The starting design was a 67-residue helical minibinder set against a putative lipoprotein from Cyclobacteriaceae. All structures here were computed, and every statement about binding reflects calculation rather than experiment.

Target sequence: MNHKAFIFGWILVGLLGCSPSKLQVTEVAEDFVLEKYSTFDFYKTDASGDLGDNYQAGIDFLKGEIAKQMAYRGLLRDEESPQVWVNIGVWVEEQTQTRETGLVTDPGTFNYIGQRRYSWKSETVELGTYKKGTVTLHLVDATENNALWIGTVEEILVSNEDRLRNRIMRGVEKVFIEIP

Starting binder: SELAATRRFLRRISEVIPEDIFMELLAYILRVYLERAASGELGANGRLTAAEVREAYKEFFRQYRQQ

The binder sat over a target helix and the loop following it. From its first helix, F9 and I13 rested on target L76, V16 touched A71, and R12 hydrogen-bonded to the R77 backbone. Binder I17, I21 and F61 gathered around target Y72. From the third helix, Y57, K58 and R65 hydrogen-bonded to target A71, S38 and Y72, respectively, while R62 and R65 formed salt bridges with target E35. Each candidate was made from, and compared with, the best design so far, called the parent.

## Candidate 1

I13R, Y57I and R65Q replaced residues that touched, respectively, target L76; A71 and G74; and E35, Y72 and R73. The candidate was predicted to bind far more weakly and was discarded. It could not be placed reliably on the target, perhaps because hydrophobic packing, backbone hydrogen bonds and a salt bridge were disturbed together.

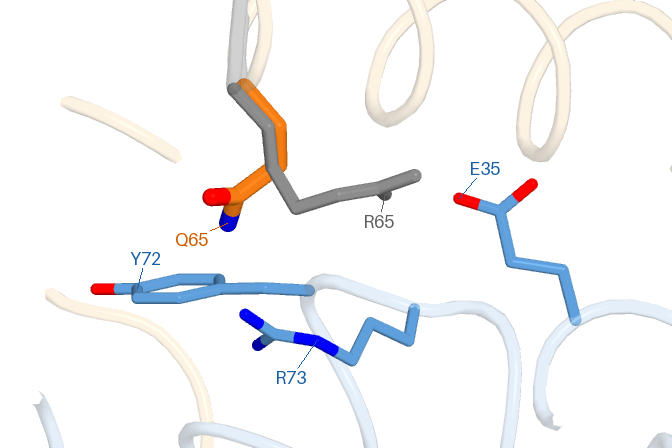
R65Q is overlaid on the parent's pose, with the old side chain gray, the new one orange, and target E35, Y72 and R73 blue. These views use one predicted model apiece and draw its polar contacts as dashes; the discussion ignores those that don't recur across predictions.

## Candidate 2

V16A shortened the side chain lying against target A71, and R54Y replaced a third-helix arginine with no steady partner. The pair was computed to be favorable, and this candidate became the parent. A16 only grazed target A67, K68 and A71, but Y54 hydrogen-bonded to the target G74 backbone, and Y57 gained packing against A71. These gains may have outweighed the loss of the links from binder K58 to target S38 and from binder R62 to target E35.

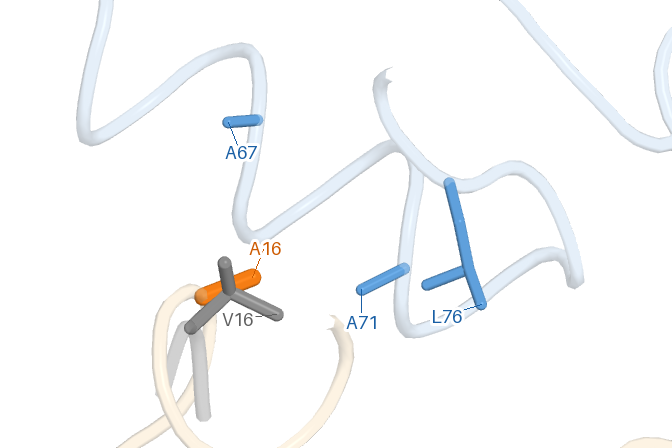
V16A is shown beside target A67, A71 and L76.

## Candidate 3

R12D reversed the charge of a residue contacting target L76 and the R77 backbone, while A16Y enlarged the alanine skimming the target helix. Predicted binding diminished sharply, and the parent stood. D12 lost the hydrogen bond and scarcely reached L76. Y16 met target A67, but binder P18 came away from target K68. Aspartate was probably too short, and its side chain could not donate the bond that arginine had.

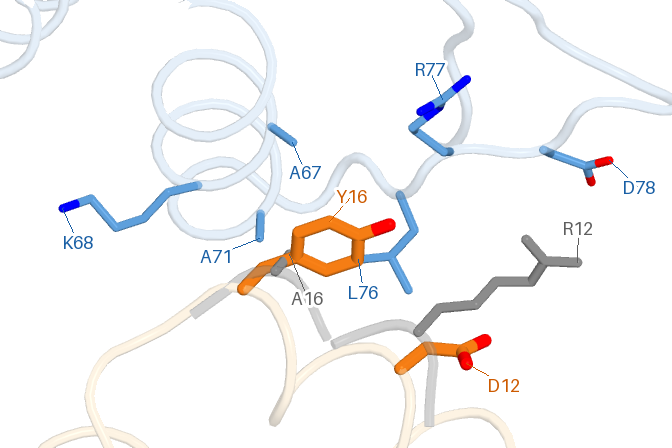
A16Y and R12D are shown with target A67, K68, A71, L76 and R77.

## Candidate 4

R12I and A16E altered the same arginine on the target loop and the same alanine beside the target helix. The combination was predicted to be harmful and was dropped. I12 kept contact with target L76, which binder Y57 now also touched, and E16 lay against target A67. The added packing may not have compensated for the missing bond to R77.

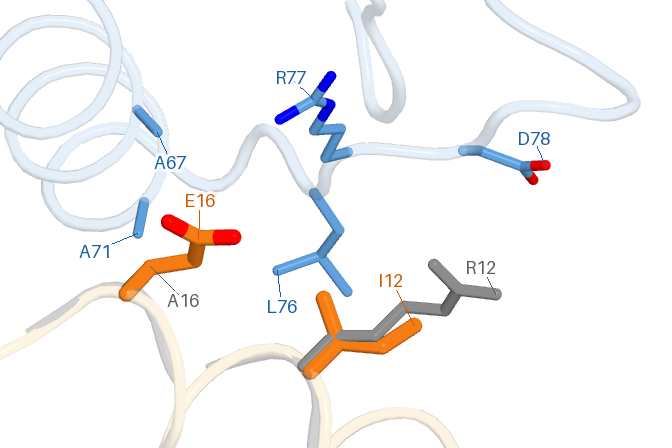
R12I and A16E appear beside target A67, A71, L76 and R77.

## Candidate 5

Y54W and Y57L replaced the tyrosines bonded to the backbone of target G74 and A71. The edits were computed to be strongly unfavorable, and neither was kept. No dependable binding arrangement emerged. Both hydroxyl groups were gone, which plausibly deprived the third helix of its anchors.

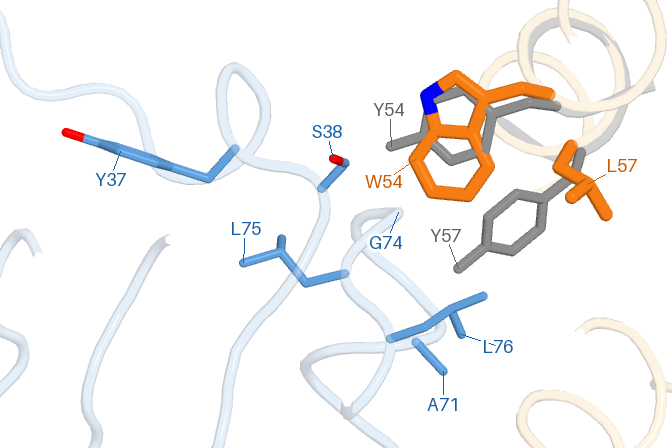
Y57L and Y54W are overlaid on the parent's pose near target S38, A71 and G74.

## Candidate 6

Y54F removed the hydroxyl facing target G74, and Y57E put an acid in place of the ring against A71 and G74. Much weaker binding was predicted, so the parent remained. The binder's position was again uncertain. Glutamate would probably suit this site poorly, since it lacks a flat packing surface and cannot ordinarily donate a hydrogen bond to a backbone carbonyl.

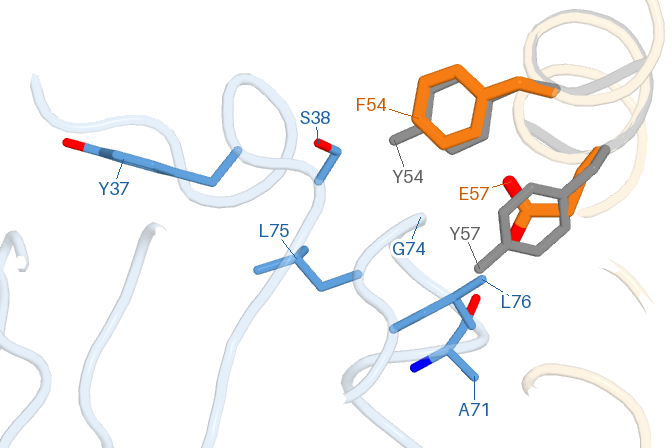
Y57E and Y54F are superimposed on the parent's pose beside target S38, A71 and G74.

## Candidate 7

Y54F, at the tyrosine bonded to target G74, was paired with R65K, at the arginine contacting target E35, Y72 and R73. Together they were predicted to diminish binding and were set aside. F54 rested on target S38 without the G74 bond. K65 preserved the E35 salt bridge and stayed near the positive R73, but lost both the packing against it and the Y72 backbone bond. Either missing hydrogen bond could have mattered.

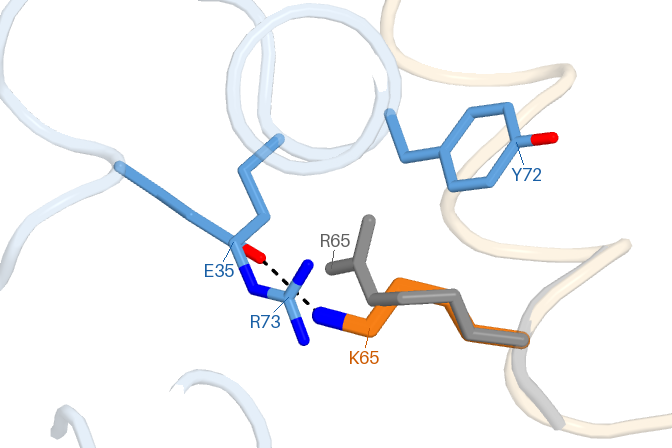
R65K is shown with target E35, Y72 and R73.

## Candidate 8

I13V trimmed a side chain on target L76, Y54F removed the hydroxyl bonded to target G74, and Y64W enlarged a third-helix residue without a steady contact. This set was computed to be unfavorable and was not retained. V13 still touched L76 and W64 reached target Y72, but F54 lay against target S38 with no bond to G74, and binder Y57 lost its packing against target A71. The missing hydroxyl, shared with the previous candidate, was a plausible cause.

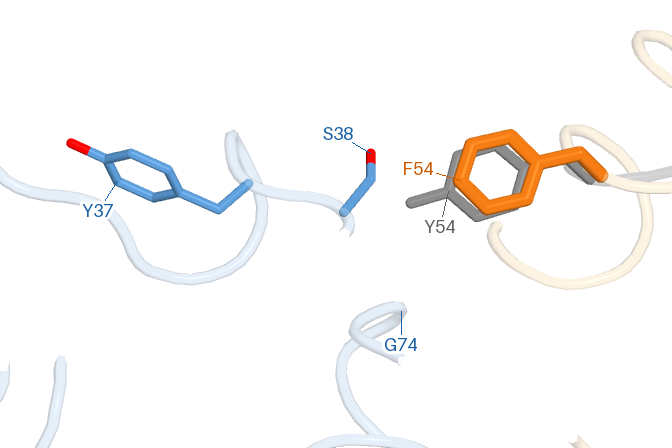
Y54F appears with target Y37, S38 and G74.

## Candidate 9

I13T made a contact with target L76 more polar, while Y54F and Y57L replaced the tyrosines bonded to target G74 and A71. The edits were predicted to be very harmful, leaving the parent in place. With no trustworthy model of the complex, new contacts could not be assigned, though the result again suggested a dependence on the tyrosine pair.

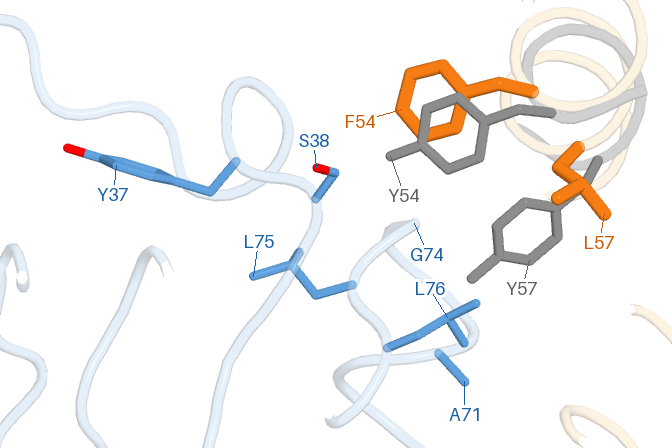
Y57L and Y54F are laid over the parent's pose near target A71, G74 and L76.

## Candidate 10

I13A shortened the residue against target L76, while E41R, in a binder loop, and Y64W changed residues with no steady target partner. Predicted to bind more tightly, this candidate became the parent. A13 still touched L76, R41 made no lasting contact, and W64 settled against target Y72. Binder I17 and P18 gained packing against target A71 and Y72, respectively, although Y57 lost its packing against A71. Fuller enclosure of Y72, this time with Y54 intact, may explain the gain.

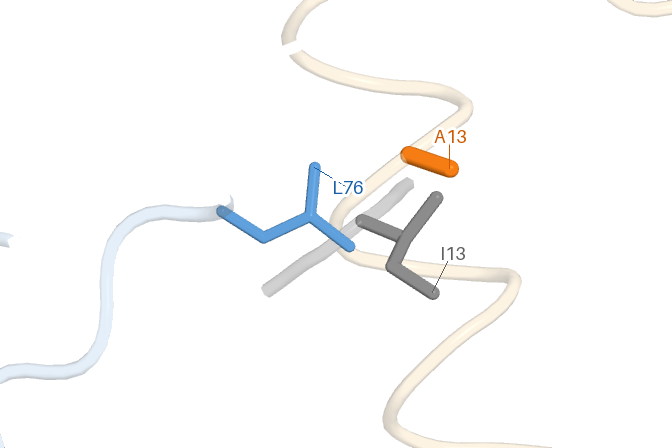
I13A is shown beside target L76.

## Candidate 11

R12V replaced an arginine contacting target L76, R77 and, in this parent, E79. Alongside it, Y57L and R65Y replaced the residues bonded to target A71 and to target E35 and Y72. A large loss of binding was predicted, and the edits were rejected. The binder found no convincing placement, probably because all three positions gave up hydrogen bonds or salt bridges.

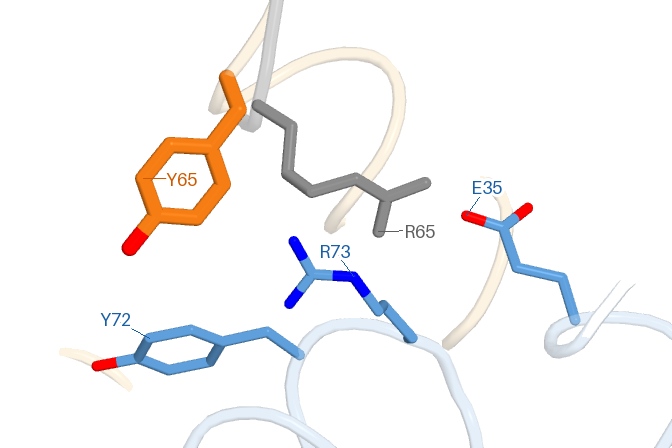
R65Y is overlaid on the parent's pose beside target E35, Y72 and R73.

## Candidate 12

F9E and W64L replaced the aromatic rings lying on target L76 and Y72. The candidate was predicted to bind more weakly and went no further. E9 still reached L76, but binder A13 no longer did, and L64 lost hold of Y72, while Y57 regained packing against target A71. Either a charge beside leucine or the missing tryptophan surface could have been responsible.

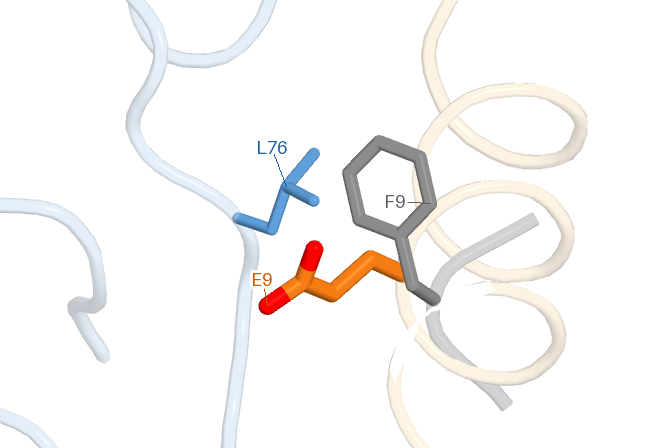
F9E is drawn with target L76.

## Candidate 13

A16G removed the methyl group brushing target A67, K68 and A71, and Q67N changed the binder's last residue, which had no steady contact. The pair was computed to be highly unfavorable and was discarded. G16 still grazed K68 and A71, and N67 remained free, so the contacts did not explain so large an effect. Glycine may have destabilized the end of the first helix.

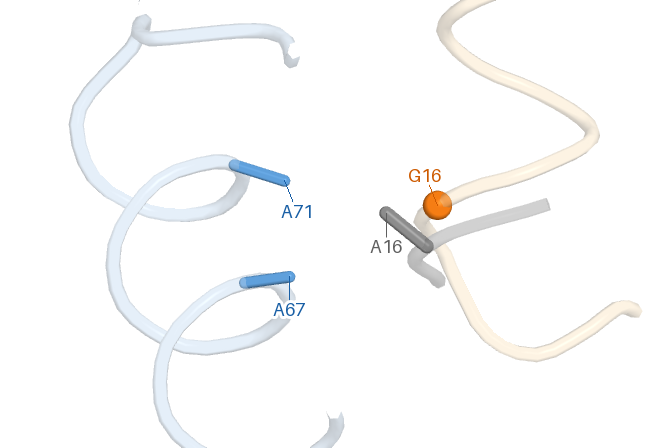
A16G appears beside target A67 and A71.

## Candidate 14

F9M exchanged the ring on target L76 for a flexible hydrophobic chain, and A51E changed a third-helix residue with no steady target contact. The edits were predicted to boost binding and were carried forward. M9 kept the L76 contact, binder A13 eased away from it, and E51 found no partner. The contacts offered no clear explanation, although methionine may have fitted the leucine more comfortably.

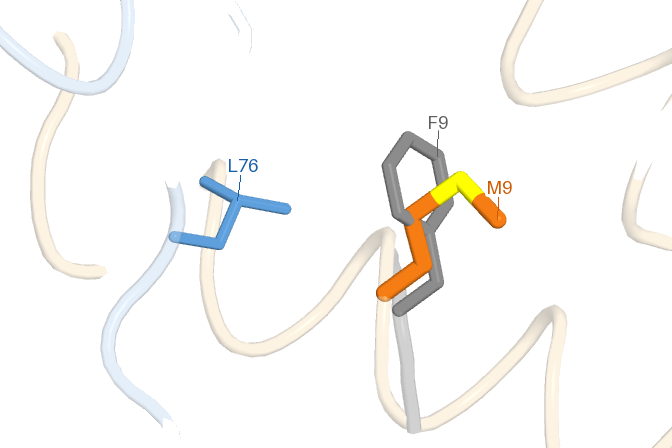
F9M is shown next to target L76.

## Candidate 15

R8Y replaced a first-helix arginine paired with target D78 and E79, A13E changed the alanine at the edge of target L76, and R65I replaced the arginine bonded to target E35 and Y72. Binding was predicted to diminish greatly, and the parent was kept. No reliable complex was obtained. Removing two positive charges and adding a negative one probably spoiled the match with the target's acidic residues.

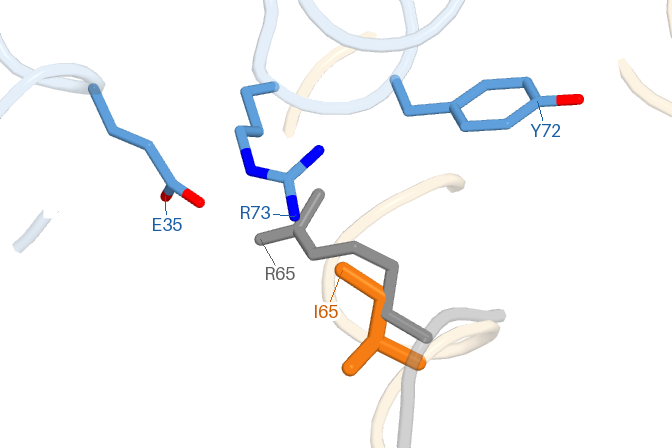
R65I is superimposed on the parent's pose near target E35, Y72 and R73.

## The final design

Candidate 14 was the best overall and was predicted to bind far more tightly than the starting design. It carried F9M, I13A, V16A, E41R, A51E, R54Y and Y64W.

Final binder: SELAATRRMLRRASEAIPEDIFMELLAYILRVYLERAASGRLGANGRLTAEEVYEAYKEFFRQWRQQ

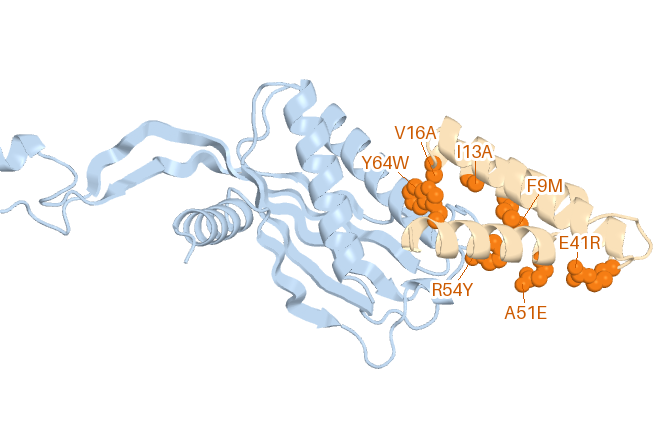
The final complex is shown with the target pale blue, the binder pale orange, and side chains that differ from the start as orange spheres.

Because edits always came in groups, preferences at single positions remained inferences. The predictions favored a hydrophobic center, with binder I17, P18, I21, F61 and W64 surrounding target Y72, and a nonpolar residue such as M9 on target L76. Beside it, they favored tyrosines at binder positions 54 and 57, which combined packing with hydrogen bonds to the backbone of target G74 and A71. At the edges they favored arginines: R8 for target D78 and E79, R12 for E79 and the R77 backbone, and R65 for E35 and the Y72 backbone. Alanine sufficed at binder positions 13 and 16.

The predictions disfavored designs with acids at binder positions 9, 12 or 13, with glycine, tyrosine or glutamate at 16, or without the arginines or Y54. Most consistently, every candidate that replaced Y57 or removed the charge at position 65 lost a well-defined modelled position on the target.